A tyrosine on a target loop, set beside an otherwise largely helical surface, was the landmark of this site: the starting binder met both its side chain and its backbone. The target was a DUF1617 family protein from Paenibacillus, and the binder a 65-residue minibinder with three helices.

Target sequence: MKIYNHQLEKLIVFLHSLELERKDSRMRTRFKNLLIDKLQTVMDETVEINKQYIAHDENNQPIKENGDYLIKDNVKRVADINELMNEAYEVPQDINNREMLLSIKDSVLNHSPATFKGDEADTYDMVCELVEQIEYE

Starting binder: MTKKEKKEQEKEFAKFLKENYEELKDLSIEELIQALRFLRGEDVSDEAYEGMQIVLEILKEKAKK

Modelled complex:
């Protein structure tokens, strides 16, 4: 199951919003925690990318203007961030994840609200596409 | 809203998060994700980085529950 880094935030919020019973709620929480751990890693990587583009003076000191670091080559910085956000997190469809991933697929497809509006509908379409990757047997 | 005004809002929000750390523990996961999305804007500053760390720390603690 491939999840692009830019999808993590909306997926976490969507899964948190579901009203689920007992075991399905525990599986949703397990998956949500995996996604939050990955989100932490992605955010740390954005900080490291931004540091690479901080401008330095002739004494090799970071240059600040009004408390903001001066950025050299902002076009390339944004491109590097976009590259990171388009990288995939692979959740393996193995024996250890079988119960969790099947519960997630069932919960998204069969235990979500009957109706969605605005941005929530777009998020649901995205989440459906993600869980349709889950194919055991 | 201008680019300059958006930057000022992000800085003030990051400062608020730093000054109100204990109160942030009452925020929902949705509110914490929204705060993170706001801080991830175009603002490259110590305040934004510190704010992101605070939000992520609390988000991870709440997620364990």
């Amino acid at each position: 199951m491939k999840i692009y880094n830019h999808q993590l935030e909306k997926l976490i919020v969507f899964l948190h919003s579901l009203e689920l019973e007992r075991k399905d709620s525990r599986m949703r929480t397990r998956f949500k925690n995996l996604l939050i751990d990955k989100l932490q890693t992605v955010m740390d990587e954005t900080v490291e990318i931004n540091k690479q583009y901080i401008a330095h003076d002739e004494n090799n000191q970071p240059i600040k203007e009004n408390g903001d670091y001066l950025i050299k080559d902002n076009v390339k910085r944004v491109a590097d961030i976009n590259e990171l956000m388009n990288e995939a997190y692979e959740v393996p469809q193995d024996i250890n994840n079988r119960e969790m991933l099947l519960s997630i697929k069932d919960s998204v497809l069969n235990h979500s609200p009957a109706t969605f509006k605005g941005d929530e509908a777009d998020t649901y379409d995205m989440v459906c596409e993600l869980v349709e990757q889950i194919e055991y047997e | 809203m201008t680019k300059k005004e958006k930057k000022e809002q992000e800085k003030e929000f990051a400062k608020f998060l730093k000054e109100n750390y204990e109160e942030l523990k009452d925020l929902s996961i949705e509110e914490l994700i929204q705060a993170l999305r706001f801080l991830r804007g175009e603002d490259v500053s110590d305040e934004a980085y510190e704010g992101m760390q605070i939000v992520l720390e609390i988000l991870k603690e709440k997620a364990k529950k």

Every structure and binding verdict here came from computation, not experiment.

At the outset, the binder's helix 1 reached the target loop around Asp68, helix 2 lay against target Glu9, Val13 and His16, and helix 3 ran along target Ile36, Gln40, Met43 and Val47. The binder loop between helices 2 and 3 paired with the landmark, Tyr69. Each round made one or more swaps in the template, meaning the best binder so far.

## Round 1: Lys11Asn

Binder Lys11, in helix 1, formed a salt bridge with target Asp68 and a hydrogen bond to the backbone of Asn66. With Lys11Asn swapped in, predicted binding ended up about the same as the template's. Asparagine found no lasting partner, suggesting that the lysine's contacts had added little.

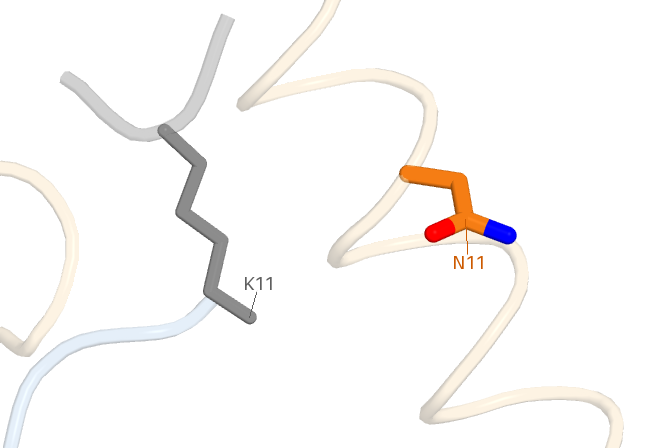
Lys11Asn with the old binder laid onto the new pose, the old side chain gray and the new orange; target residues, blue in close-ups, are too distant to appear here. Only one of the repeated predictions is pictured each time, with dashes for its possible hydrogen bonds; the description keeps to bonds found in a majority of the models.

## Round 2: Arg40Asn

Binder Arg40, in helix 2, paired with target Glu9 and rested against Met43 and Met85. Modelling placed Arg40Asn roughly level with the template. Asparagine kept only Met43, while new contacts appeared elsewhere, including binder Met52 against target Met43. These may have offset the lost salt bridge.

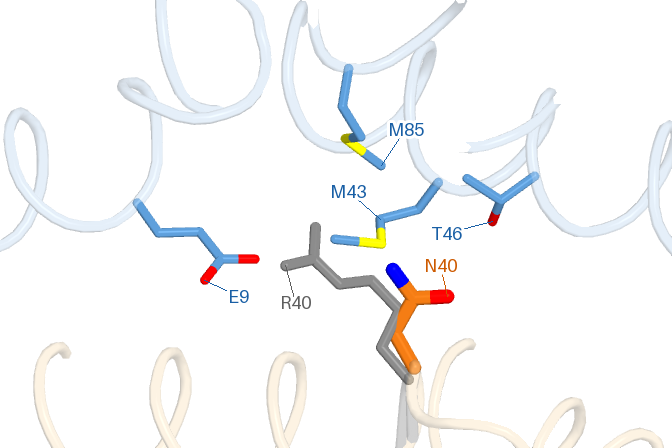
Arg40Asn with target Glu9, Met43, Thr46 and Met85.

## Round 3: Val44Asn

Val44, in the binder loop, nestled against target Asn50, Tyr69 and Ile71, its backbone hydrogen-bonded to that of Tyr69. The computed verdict on Val44Asn was neutral. Asparagine preserved the backbone bond and the Ile71 contact and hydrogen-bonded to Asn50, apparently a fair exchange for some nonpolar packing.

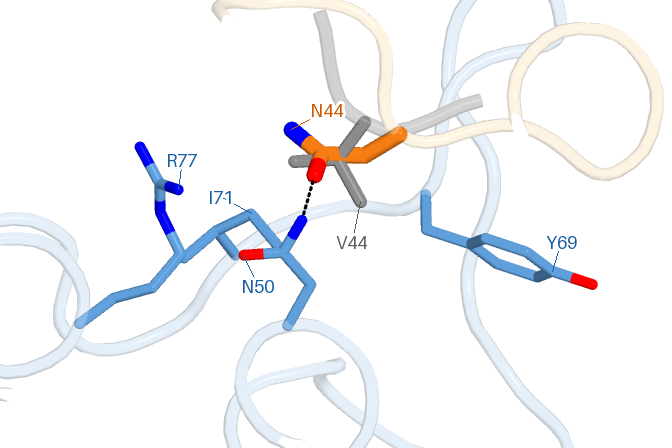
Val44Asn with target Asn50, Tyr69, Ile71 and Arg77.

## Round 4: Ser45Tyr

Ser45, also in the binder loop, only grazed target Gly67, Asp68 and Tyr69. Carrying Ser45Tyr, the binder was predicted to bind much like the template. The ring engaged those residues no more closely, so it probably found no pocket. Contacts gained by binder Glu42 and Met52 brought no evident benefit.

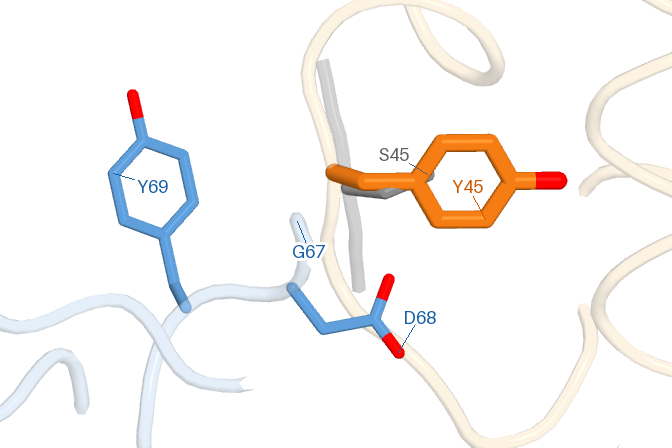
Ser45Tyr with target Gly67, Asp68 and Tyr69.

## Round 5: Lys15Glu/Val44Lys

Binder Lys15, in helix 1, had no stable partner, whereas Val44 sat against target Asn50, Tyr69 and Ile71. With Lys15Glu/Val44Lys swapped in, the design ended up a weaker predicted binder. It could not be placed reliably on the target. A charge at the partly nonpolar Val44 site was a plausible cause, but neither swap was tested alone.

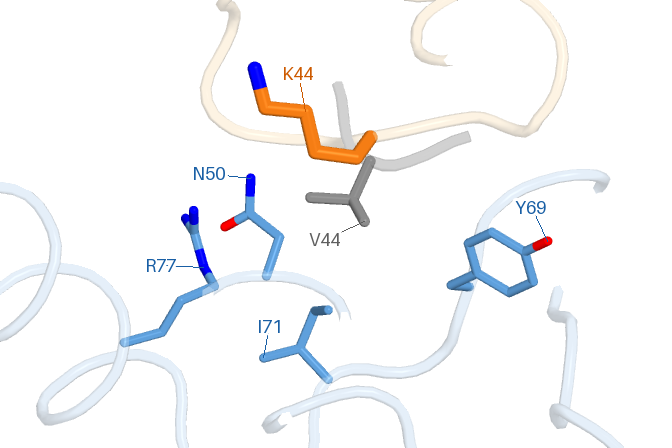
Val44Lys with target Asn50, Tyr69, Ile71 and Arg77.

## Round 6: Ile29Gln

Binder Ile29, in helix 2, leaned on target His16 and Lys32. The prediction put Ile29Gln below the template. No dependable binding arrangement emerged, but a polar amide was probably a poor substitute for a branched hydrocarbon against the histidine ring and the lysine's carbon chain.

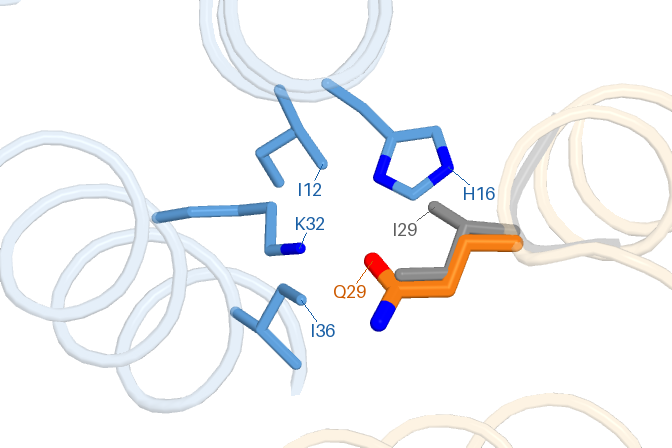
Ile29Gln laid onto the earlier design's pose, with target Ile12, His16, Lys32 and Ile36.

## Round 7: Lys11Arg/Leu17Val

In binder helix 1, Lys11 reached target Asn66 and Asp68, while Leu17 made no regular contact with the target. For Lys11Arg/Leu17Val, the computed verdict was a gain, and this became the template.

Arginine kept the Asp68 salt bridge but not the Asn66 bond. Elsewhere, binder Glu42 gained a salt bridge with target Arg77, and binder Val44 let go of target Tyr69. The binder loop may have settled more favorably, though the credit could not be assigned to either swap.

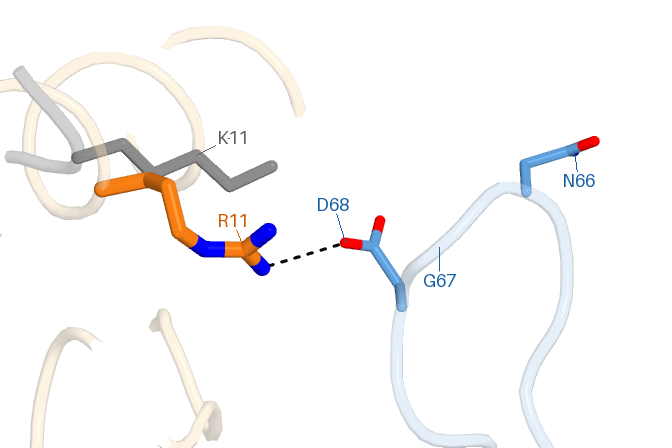
Lys11Arg with target Asn66, Gly67 and Asp68.

## Round 8: Leu56Phe

Binder Leu56, in helix 3, lay against target Gln40 and Met43. Carrying Leu56Phe, the design was expected to bind about as well as the template. Phenylalanine kept both contacts and added target Leu39. There seemed to be room for a nonpolar ring but little reward, and leucine stayed.

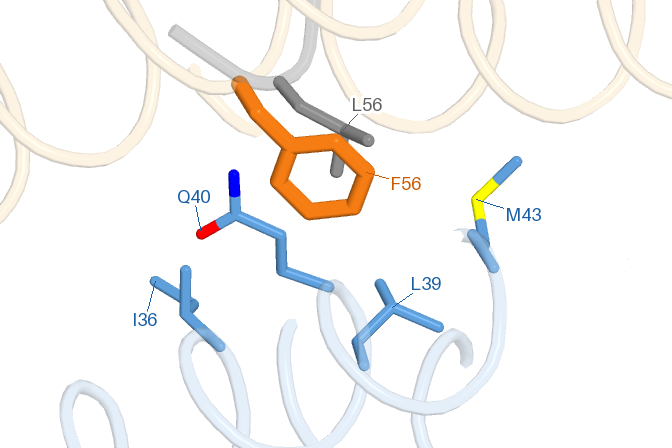
Leu56Phe with target Ile36, Leu39, Gln40 and Met43.

## Round 9: Arg40Tyr

Binder Arg40 still joined target Glu9, Met43 and Met85. Swapping in Arg40Tyr left predicted binding weaker. Tyrosine touched only target Thr46, and binder Glu42 and Val44 both lost target Arg77. Since asparagine had given up Glu9 harmlessly in the earlier template, the likelier problem was a bulky ring displacing the neighboring binder loop.

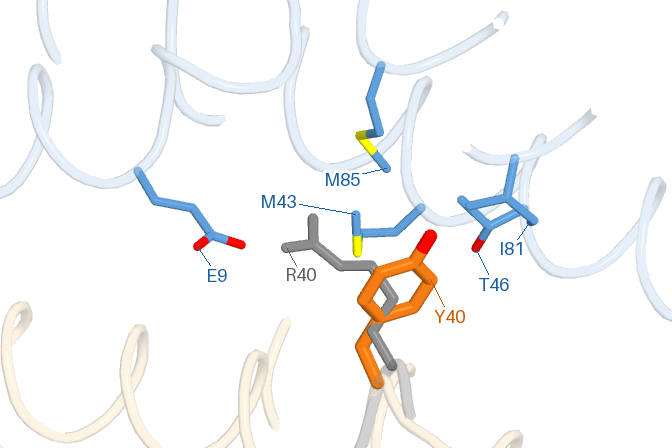
Arg40Tyr with target Glu9, Met43, Thr46, Ile81 and Met85.

## Round 10: Arg40Pro

Arg40Pro replaced the same arginine, with its links to target Glu9 and the two methionines. Modelling placed it far below the template. The complex could not be predicted with confidence. Proline lacks the backbone hydrogen that helical bonding requires, so it may have distorted helix 2.

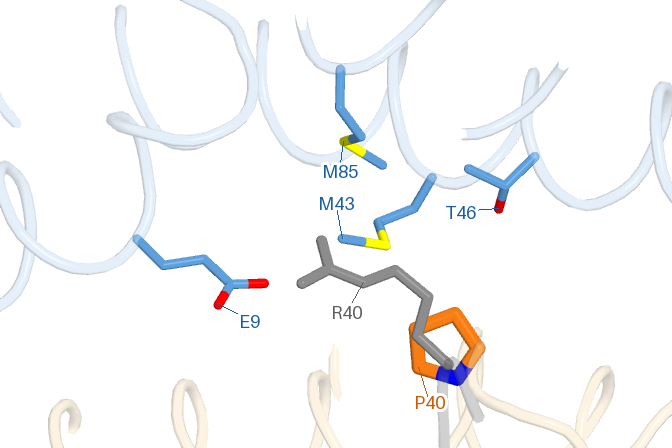
Arg40Pro with target Glu9, Met43, Thr46 and Met85.

## Round 11: Glu30Leu

Binder Glu30, in helix 2, rested on target Val13. The predicted verdict on Glu30Leu was a loss. Leucine still touched Val13, while a salt bridge that the template had acquired between binder Lys60 and target Asp37 disappeared. The local contacts did not explain the result.

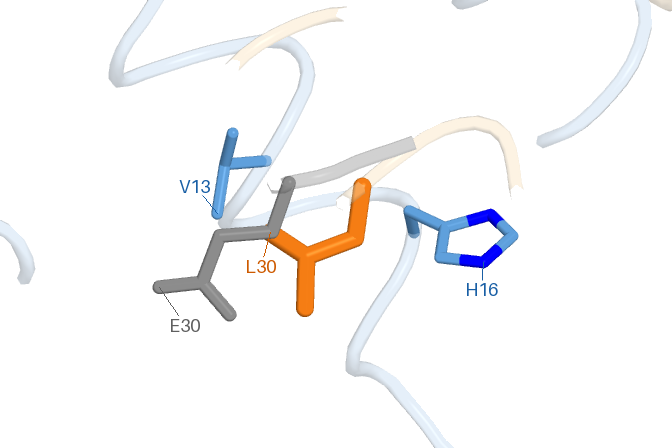
Glu30Leu with target Val13 and His16.

## Round 12: Tyr49Glu

Binder Tyr49, in helix 3, lay on target Val47. Carrying Tyr49Glu, the design was predicted to bind far better than the template, and replaced it. Glutamate kept the Val47 contact and added a salt bridge to target Lys51. Its carbon chain apparently supplied enough packing, while its negative tip reached a positive charge one turn along the target helix.

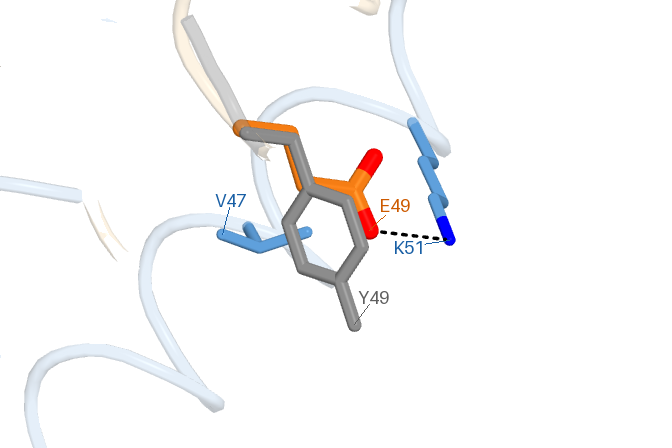
Tyr49Glu with target Val47 and Lys51.

## Round 13: Asp46Thr/Leu56Tyr

In binder helix 3, Asp46 both touched and hydrogen-bonded to target Tyr69, and Leu56 covered target Gln40 and Met43. With Asp46Thr/Leu56Tyr swapped in, modelled binding ended up far weaker.

Threonine kept only the hydrogen bond. The new tyrosine left Met43 and lay against target Ile36 and Gln40, hydrogen-bonding to both. Binder Gln53 lost its bonds to target Gln40 and Asp44, binder Lys60 lost target Asp37, and binder Asp43 came near the like charge of target Asp68. Helix 3 may have shifted, with either swap or both responsible.

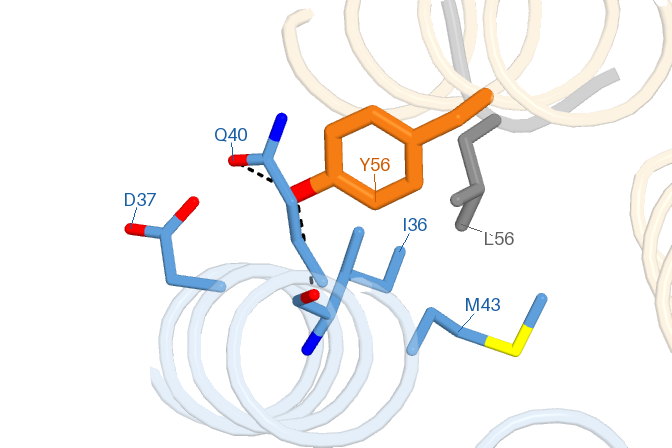
Leu56Tyr with target Ile36, Asp37, Gln40 and Met43.

## Round 14: Leu59Glu

Binder Leu59, farther along helix 3, met target Ile36. The calculation put Leu59Glu far below the template. It yielded no trustworthy pose, but pressing a carboxylate against isoleucine would probably strip away water without offering a compensating partner.

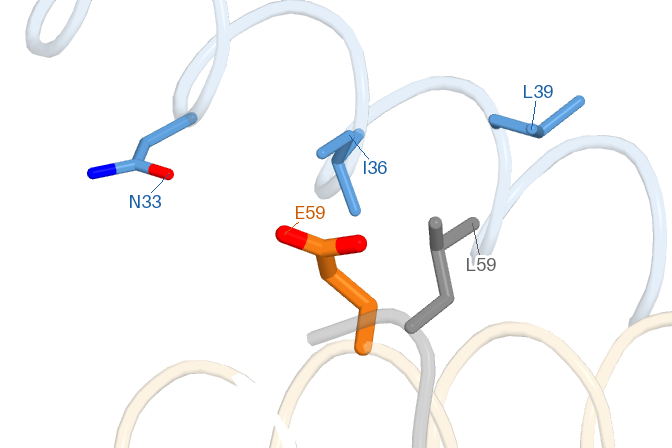
Leu59Glu laid onto the earlier design's pose, with target Asn33, Ile36 and Leu39.

## Round 15: Leu36Lys/Lys60Met

Binder Leu36, in helix 2, brushed target Leu39 and Met43, while binder Lys60, in helix 3, paired with target Asp37. The computed verdict on Leu36Lys/Lys60Met was a large loss. The binder's placement became uncertain. One swap put charge beside a nonpolar patch and the other removed a salt bridge partner, so either could have done the damage.

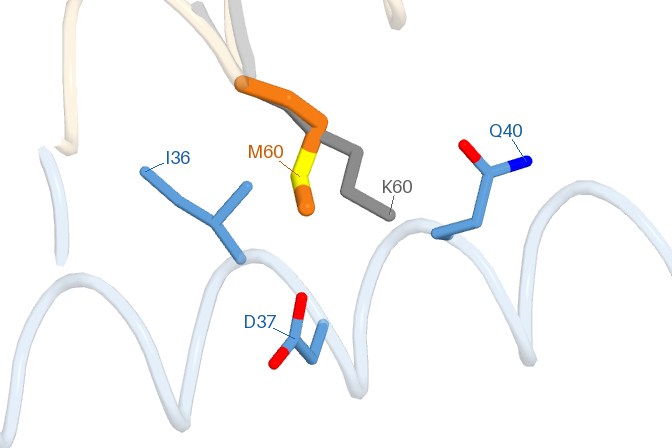
Lys60Met laid onto the earlier design's pose, with target Ile36, Asp37 and Gln40.

## Round 16: Ser45Thr

In this template, binder Ser45 made only glancing contact with target Tyr69. Carrying Ser45Thr, the binder was predicted to bind far worse. Threonine touched target Asp68, and binder Arg11 and Glu42 gained contacts, while binder Arg40 and Val44 lost target Met85 and Ile54, respectively. These mixed changes did not explain so large a drop. As tyrosine had been tolerated earlier, branching near the backbone may have mattered more than size.

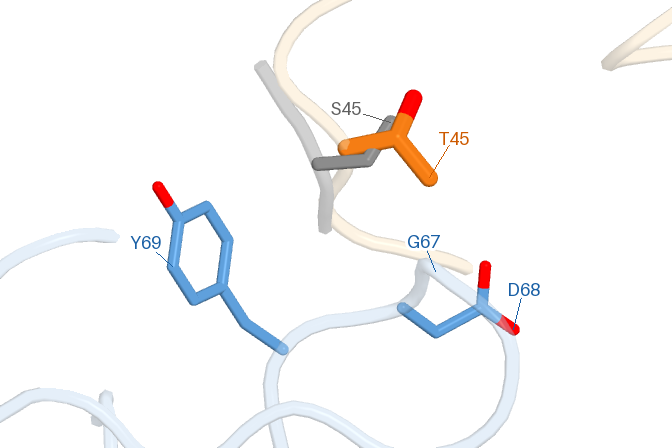
Ser45Thr with target Gly67, Asp68 and Tyr69.

## Round 17: Asp43Ser

Asp43, in the binder loop, had no consistent partner in the template, though it had begun near target Asp68. Swapping in Asp43Ser gave a stronger predicted binder, which became the template.

Serine hydrogen-bonded to Asp68, as did the backbone of binder Val44, and binder Arg11 reached target Asn66 and Gly67. Binder Lys7 lost its Asp68 salt bridge, and the contacts with target Met85 and Ile54 also went. Replacing a negative charge with a hydroxyl probably let the two loops approach more comfortably.

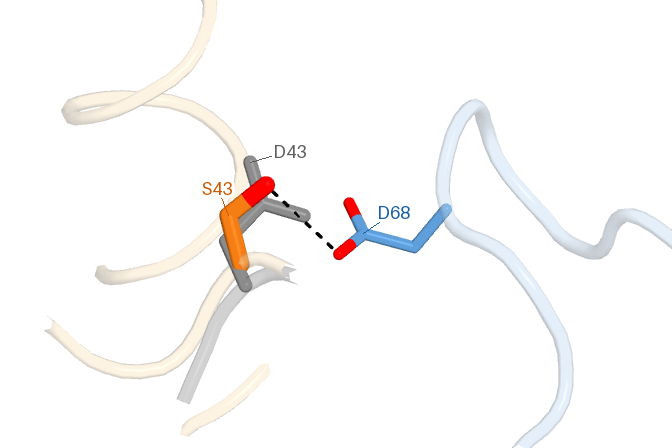
Asp43Ser with target Asp68.

## The resulting design

The best design overall carried Lys11Arg/Leu17Val/Asp43Ser/Tyr49Glu. It was predicted to bind far better than the starting binder, with a confidently modelled interface.

Final binder: MTKKEKKEQEREFAKFVKENYEELKDLSIEELIQALRFLRGESVSDEAEEGMQIVLEILKEKAKK

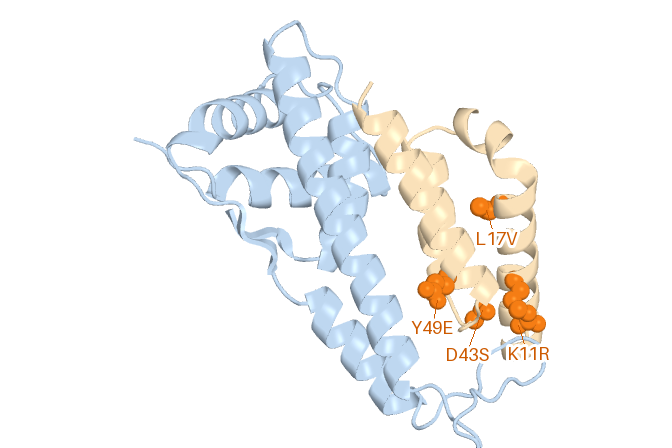
The whole final complex, with the target pale blue, the binder pale orange and the side chains that differ from the start as orange spheres.

## What this target wants from a binder

The predictions favored nonpolar side chains against the target helices: binder Ile29 on target His16, Leu59 on target Ile36, and leucine or phenylalanine at position 56 on target Gln40 and Met43. Binder Ile33 and Leu36 extended this packing, and binder Arg37, Asp46 and Gln53 added polar links, though none of these five was tested alone.

Around that packing, they favored attention to the target's charges. Glutamate at binder position 49, near target Lys51, gave the largest gain, although only its Val47 contact persisted in the final model. Target Asp68 suited a small neutral hydrogen-bond donor at binder position 43. It also paired with binder Arg11, whose benefit was seen only together with Leu17Val. Binder position 44 accepted valine or asparagine, both able to pair backbones with target Tyr69, and position 40 accepted arginine or asparagine.

On the binder, the predictions argued against glutamine at 29, glutamate at 59, tyrosine or proline at 40, and threonine at 45. They also disfavored leucine at 30, even though it faced a nonpolar target residue. Above all, they favored preserving the existing hydrophobic contacts while giving nearby target charges compatible partners.